# Fitting a nanobody to ribosomal protein bL25

The starting design is a 122-residue nanobody that sits across a patch of helix, loop and strand on bL25, a protein of the large subunit of the bacterial ribosome. Every structure and binding outcome here is computed, and none has been measured.

Target sequence: MSNFSLPAETRAKTGKGASRALRREGRVPVVVYGGNAEPVAAHVEEKELVRLLNTGNFFDGEVEIVVDGAAVKTVAKDVAVHPVTDRPEHVDFLRV

Starting nanobody: QVQLQESGGGLVQAGGSLRLSCAKSGRSSRDLGMGWFRQAPGKEREFVAAINLIGGRTNYADSVKGRFTILRDKGMNTAYLQMNSLEPEDTAVYYCAAGPTFLSDISKYDFWGQGTQVTVSS

Co-folded model of the target and the binder:
């Protein structure tokens, strides 16, 4: 069982244009959902996300998402990957 | 649902080479790794090699290091296992697998092909 921590920042803007802008800045859009709370749209540093993905254990256990300093326990449910570059484009996290 | 289909198996003499292919169809939001396991008669299925979609990191069983190479096409539609310097002990049914890992733990692989036979004659 692996436990990871991943710093995140809340997004002010969403949508395809905003998402492309974040990725150009080395950030990956994410959503934190479930747990009887409203979904939170955030973004994380691609470099840190890739480091976790390259452990081979990313989906095994819990990922603590730290949104503007507040920790939320989650599990990763979905990672969207660009079909040509193989870079992560979006991650869905489910509150536990 | 992900479907995996192996090809390229067959009969080869010791010292020879074969290249296995695994075609992946369908999508899974978590299948970031693809790899190969094998099962010889009377033995348990064992890890051979795997590759991660992101970054292309590879993992090999000690018994095949230096002889086998795992490769992939861009977009992760096809993985290949180049098998060189084949030995009779490499005789097995080779299974393609996909999952959220490229590590050797067989329980972490969610999708499996039907297998392709590799026979290495002495």
């Amino acid at each position: 069982m692996s436990n990871f921590s991943l710093p995140a920042e809340t997004r002010a803007k969403t949508g395809k244009g905003a998402s492309r802008a974040l990725r150009r800045e080395g950030r990956v859009p994410v959503v934190v959902y479930g747990g009887n709370a409203e979904p939170v749209a955030a973004h994380v540093e691609e470099k840190e996300l890739v480091r976790l993905l390259n452990t081979g254990n990313f989906f095994d256990g819990e990922v603590e998402i730290v949104v503007d300093g507040a920790a939320v326990k989650t599990v990763a449910k979905d990672v969207a990957v660009h079909p040509v570059t193989d870079r992560p484009e979006h991650v869905d996290f489910l509150r536990v | 649902q992900v479907q995996l289909q192996e090809s390229g198996g067959g009969l080869v003499q010791a010292g020879g080479s074969l290249r296995l292919s695994c075609a992946k169809s369908g999508r899974s939001s978590r299948d970031l790794g693809m790899g190969w396991f094998r099962q010889a008669p009377g033995k348990e299925r064992e890890f051979v090699a795997a590759i991660n979609l992101i970054g292309g990191r590879t993992n090999y069983a000690d018994s095949v290091k230096g002889r086998f190479t795992i490769l992939r096409d861009k977009g992760m539609n096809t993985a290949y296992l180049q098998m060189n310097s084949l030995e009779p002990e490499d005789t097995a049914v080779y299974y393609c697998a996909a999952g959220p890992t490229f590590l050797s733990d067989i329980s972490k692989y969610d999708f499996w092909g039907q297998g392709t036979q590799v026979t290495v004659s002495s």

Residues are numbered sequentially along each chain, not by an antibody scheme. In the binder's CDR1, S29 pairs backbone to backbone with target V79, while R30 and L32 rest on target F59. In CDR2, N52 hydrogen-bonds to target N54, L53 touches target V81, and I54 lies against target V50, L53 and V81. CDR3 follows the target from N54 to D60, and framework R72 forms a salt bridge with target D86.

Each trial makes one or more replacements in the template, the best design so far.

## K108->R

Can arginine stand in for lysine in CDR3? K108->R is disfavored by the calculation. The lysine lies against target D60 and forms a salt bridge with it, whereas the variant cannot be placed reliably. Arginine keeps the charge, so its broader, flatter tip may be the difficulty.

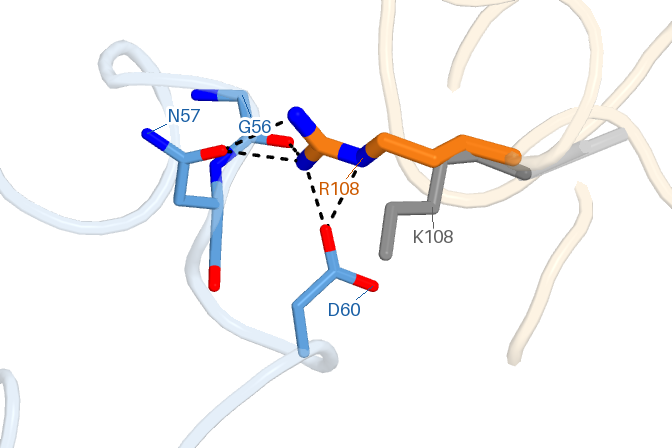
K108->R near target G56, N57 and D60, with the old side chain gray, the new one orange and target residues blue. These views use one predicted model apiece and draw its polar contacts as dashes; only those that persist from model to model count as bonds in the text.

## T101->I + F102->Y

What happens when two CDR3 neighbors change together? With T101->I + F102->Y, predicted affinity decreases sharply. In the template, T101 hydrogen-bonds to the backbone of target G56, and F102 rests on target N54 and G56. Isoleucine lacks threonine's hydroxyl, a plausible cost, but the variant's pose is uncertain and the two replacements cannot be separated.

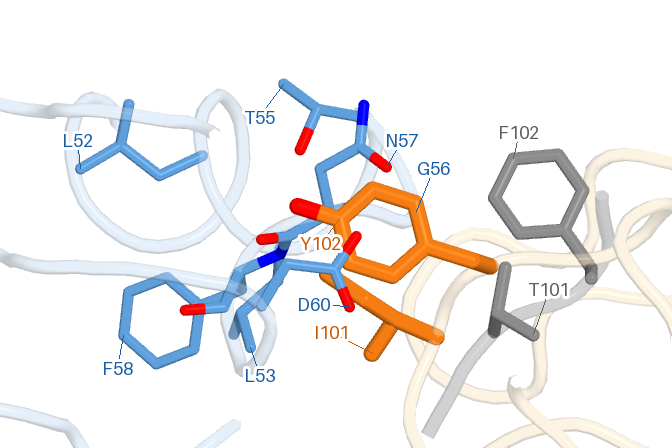
T101->I + F102->Y laid onto the earlier pose, near target T55, G56, N57 and F58.

## P100->L + K108->H

How do leucine and histidine fare in CDR3? P100->L + K108->H is predicted to be strongly deleterious, and no dependable pose emerges. Binder P100 normally touches target F59, and leucine changes both its bulk and its backbone constraints. Histidine, shorter than lysine and mostly uncharged, is probably a poor partner for target D60. Either could contribute.

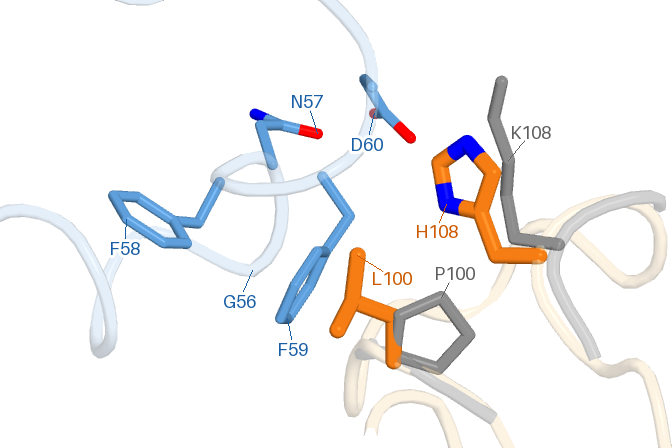
P100->L + K108->H laid onto the earlier pose, near target F58, F59 and D60.

## S29->R + P100->T + F102->Y

What about changing CDR1 and CDR3 at once? S29->R + P100->T + F102->Y is favored by the calculation and becomes the template.

Binder R29 keeps serine's backbone bond to target V79 and its contact with D78, and also reaches A80. A positive side chain should suit that acidic neighbor. T100 touches target F59, as proline did. Y102 stays on target G56 and gains a hydrogen bond to the backbone of N54. Elsewhere, binder R30 now bonds to the backbone of target K77, and binder R57 meets target N54.

No single replacement can take the credit. Still, tyrosine is tolerated here, which casts suspicion on T101->I in the earlier pair.

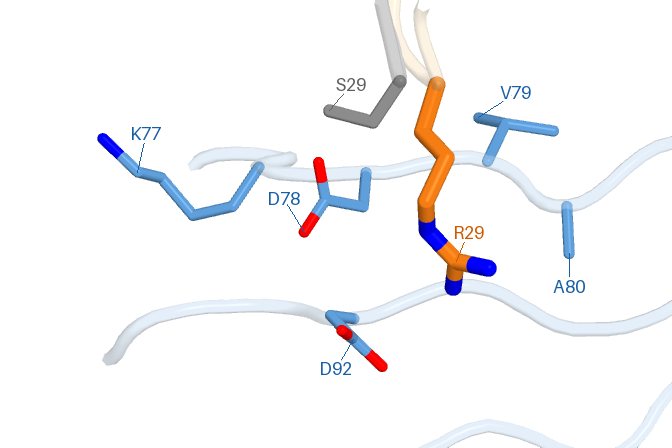
S29->R beside target K77, D78, V79 and A80.

## Y102->L

Can leucine take this CDR3 position? Y102->L is strongly disfavored by the calculation. Tyrosine covers target G56 and bonds to the backbone of N54, while the leucine variant has no convincing placement. Glycine leaves its backbone exposed, a good surface for a flat ring. Since phenylalanine also sits here, the missing ring may matter more than the missing hydroxyl.

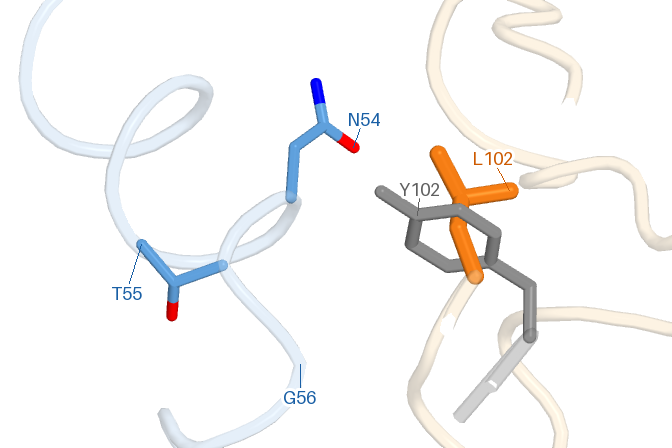
Y102->L beside target N54, T55 and G56.

## R27->S + R30->K + Y102->L

What if that leucine comes with two CDR1 replacements? Predicted affinity falls steeply for R27->S + R30->K + Y102->L, and the pose is unresolved. Binder R27 has no lasting target contact, whereas R30 engages target F59 and the K77 backbone. Y102->L is heavily penalized on its own, so little can be learned about its companions.

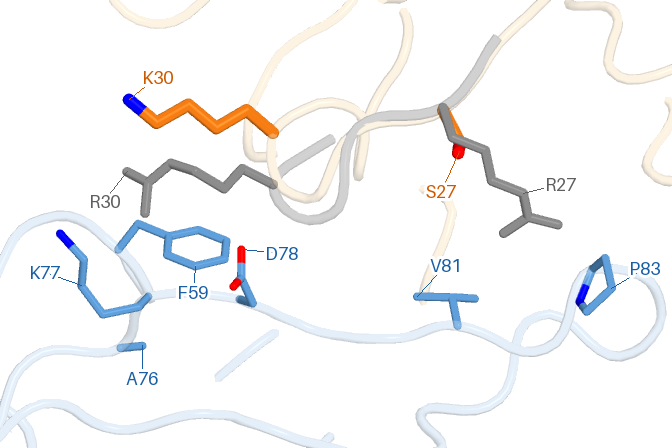
R27->S + R30->K laid onto the earlier pose, near target F59, K77 and D78.

## R30->G

What does removing a CDR1 side chain do? R30->G is predicted to be highly deleterious. Arginine both leans on the ring of target F59 and hydrogen-bonds to the K77 backbone. Glycine has no side chain for either job and may also loosen the loop, which could explain why the variant finds no clear position.

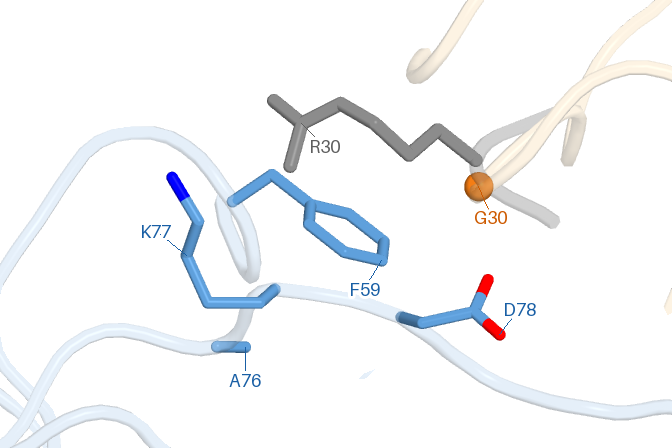
R30->G near target F59, A76, K77 and D78.

## L53->I + R57->L

How does CDR2 respond to isoleucine and leucine? With L53->I + R57->L, predicted affinity increases, and both join the template. Binder L53 by now only grazes target D86, but isoleucine sits firmly against it. L57 rests on target N54, as arginine did. A closer fit at 53 or a shorter, uncharged side chain at 57 could help, though these modest contact changes do not settle which.

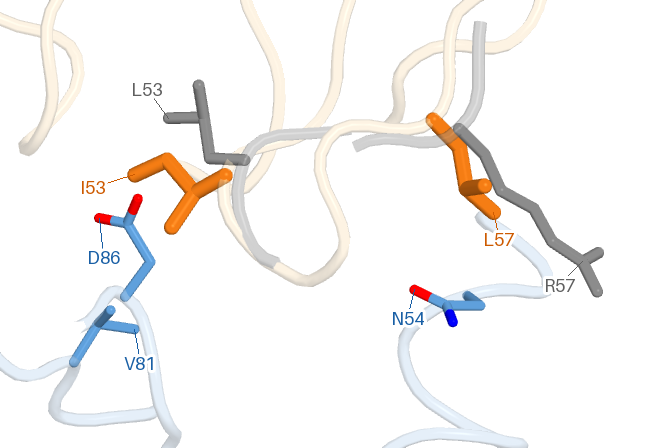
L53->I + R57->L near target N54, V81 and D86.

## R29->S + N52->F + L103->F

What follows from a replacement in each CDR? R29->S + N52->F + L103->F is heavily disfavored by the calculation, with no trustworthy pose. Serine cannot make the salt bridge that binder R29 now forms with target D78. Phenylalanine at 52 cannot keep asparagine's hydrogen bond to target N54, and at 103 it puts a ring where leucine meets target G56. Lost polar contacts and crowding are both possible causes.

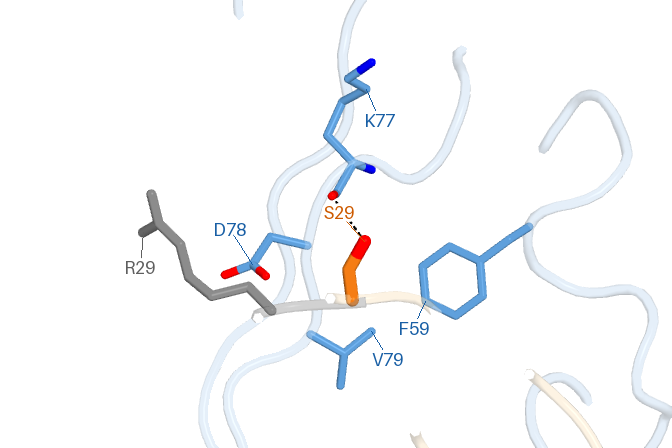
R29->S near target F59, K77, D78 and V79.

## R30->I + Y102->I

Does isoleucine suit these CDR1 and CDR3 positions? R30->I + Y102->I brings a large decrease in predicted affinity. Its side chain cannot reproduce the bond from binder R30 to the target K77 backbone, or the one from Y102 to the target N54 backbone. The pose is uncertain, but the outcome agrees with the single replacements at both positions.

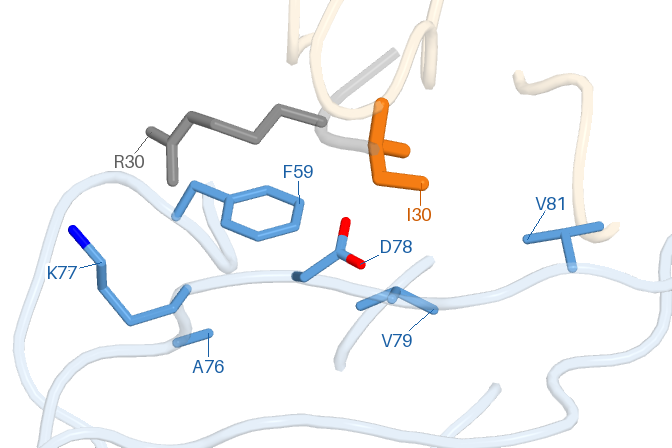
R30->I near target F59, K77, D78 and V79.

## L103->I

Are leucine and its isomer interchangeable in CDR3? L103->I is predicted to be strongly deleterious. Leucine sits against target G56, while isoleucine merely brushes T55, G56 and N57. Binder Y102 also loses its contact with G56, and R30 its bond to the target K77 backbone. Branching closer to the backbone seems to unsettle the fit well beyond this position.

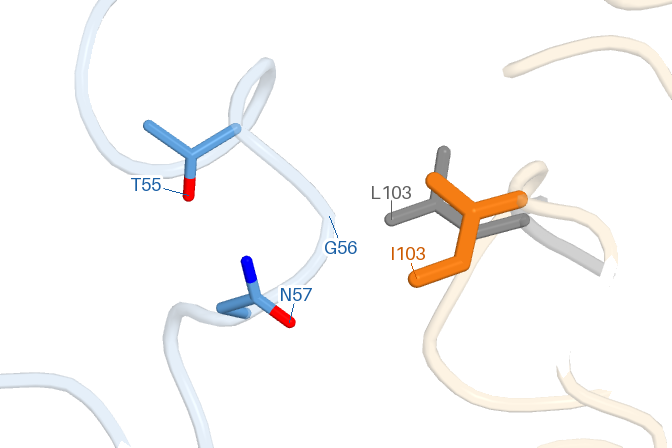
L103->I beside target T55, G56 and N57.

## L103->Y

And tyrosine at the same position? L103->Y is strongly disfavored by the calculation. The new side chain touches target T55 and hydrogen-bonds to its backbone, but leucine's contact with G56 is gone. Both single replacements at 103 weaken that contact, suggesting that a close fit on G56 is worth more than an extra hydrogen bond nearby.

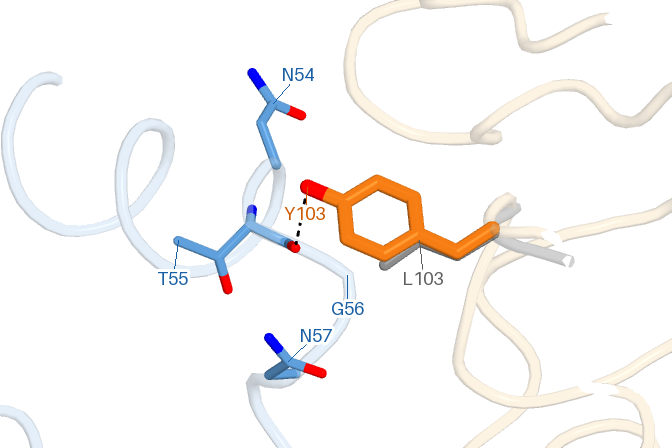
L103->Y beside target N54, T55, G56 and N57.

## R30->I + I53->A + K108->R

How does this three-loop combination fare? Predicted affinity drops markedly with R30->I + I53->A + K108->R, and the binder's placement is unclear. It removes the arginine serving target F59 and K77, trims the side chain against target D86, and alters the partner of target D60. K108->R is disfavored alone in the starting design, but each replacement's share here is unknown.

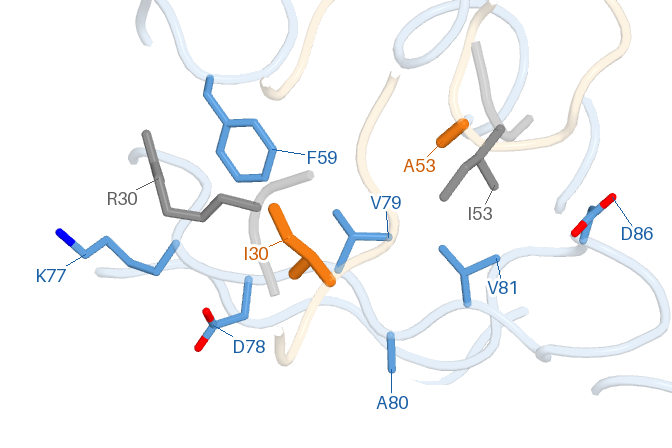
R30->I + I53->A laid onto the earlier pose, near target F59, K77, V81 and D86.

## L32->F

What does a larger hydrophobic residue do in CDR1? L32->F is predicted to be very deleterious. Leucine touches target F59, and phenylalanine keeps that contact while adding V79 and V81. The contacts alone do not explain the penalty, though the ring may strain the fit of nearby loops.

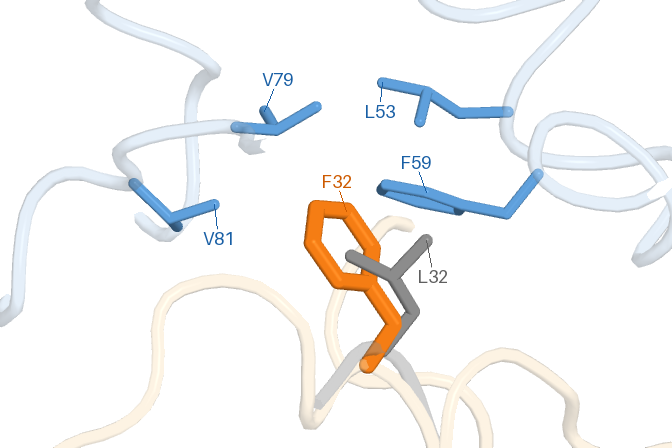
L32->F among target L53, F59, V79 and V81.

## N52->L

Can leucine replace asparagine in CDR2? N52->L is predicted to be beneficial and enters the template. The hydrogen bond to target N54 gives way to nonpolar contact with the same residue. Binder L32 gains target L53 and F58, and framework K74 reaches target T85, although binder I54 loses target V50.

An exposed hydrogen bond competes with water and may be worth little. Leucine, close to asparagine in size, appears to let the binder settle better against the hydrophobic patch.

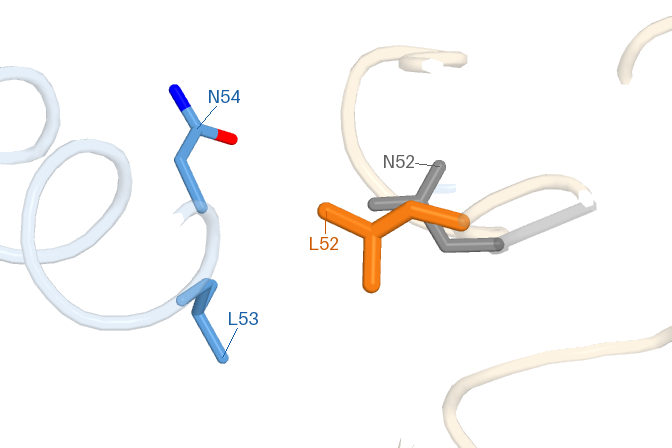
N52->L beside target L53 and N54.

## R29->Y + I54->S

What do tyrosine in CDR1 and serine in CDR2 bring? R29->Y + I54->S is strongly disfavored by the calculation and yields no credible pose. Tyrosine lacks the charge for a salt bridge with target D78. Serine is small and polar where binder I54 lies against target L53, V81 and P88. Either loss could account for the outcome.

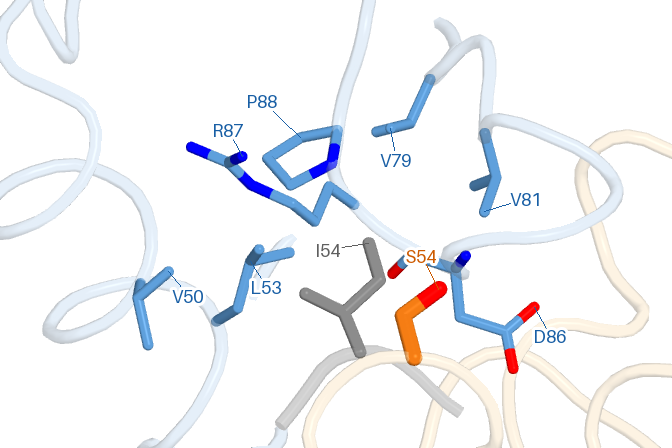
I54->S laid onto the earlier pose, near target V50, L53, V81 and P88.

## What bL25 wants from a binder

The best design carries S29->R + N52->L + L53->I + R57->L + P100->T + F102->Y. Its predicted binding is far better than the starting design's, with moderate confidence in the modelled interface.

Its sequence: QVQLQESGGGLVQAGGSLRLSCAKSGRSRRDLGMGWFRQAPGKEREFVAAILIIGGLTNYADSVKGRFTILRDKGMNTAYLQMNSLEPEDTAVYYCAAGTTYLSDISKYDFWGQGTQVTVSS

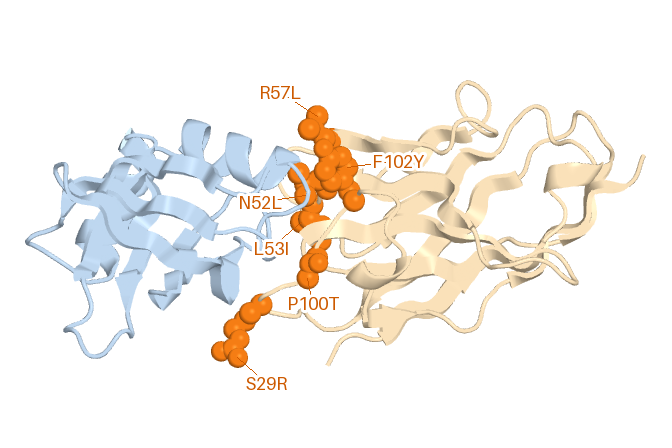
The whole final complex, with the target pale blue, the binder pale orange and side chains that differ from the start as orange spheres.

Along the target's N54 to G56 stretch, the predictions favor an aromatic ring at binder 102 and leucine at 103, with T101 bonding to the G56 backbone. Target F59 is met by the long arginine at binder 30, leucine at 32 and threonine at 100. In CDR2, they favor aliphatic side chains: leucines at 52 and 57 against target N54, isoleucine at 53 against D86, and isoleucine at 54 against the target's hydrophobic patch.

The best design also pairs binder R29, R72 and K108 with target D78, D86 and D60, respectively. The evidence is firmest at binder 30, 32, 52, 102, 103 and 108, each changed alone. The other positions change only in groups or, like R72, go untested.

The predictions argue against stripping the side chain from 30, losing the ring at 102, or enlarging L32 or L103 into aromatics. They disfavor even L103->I and K108->R, so on this surface exact shape seems to matter as much as chemical class.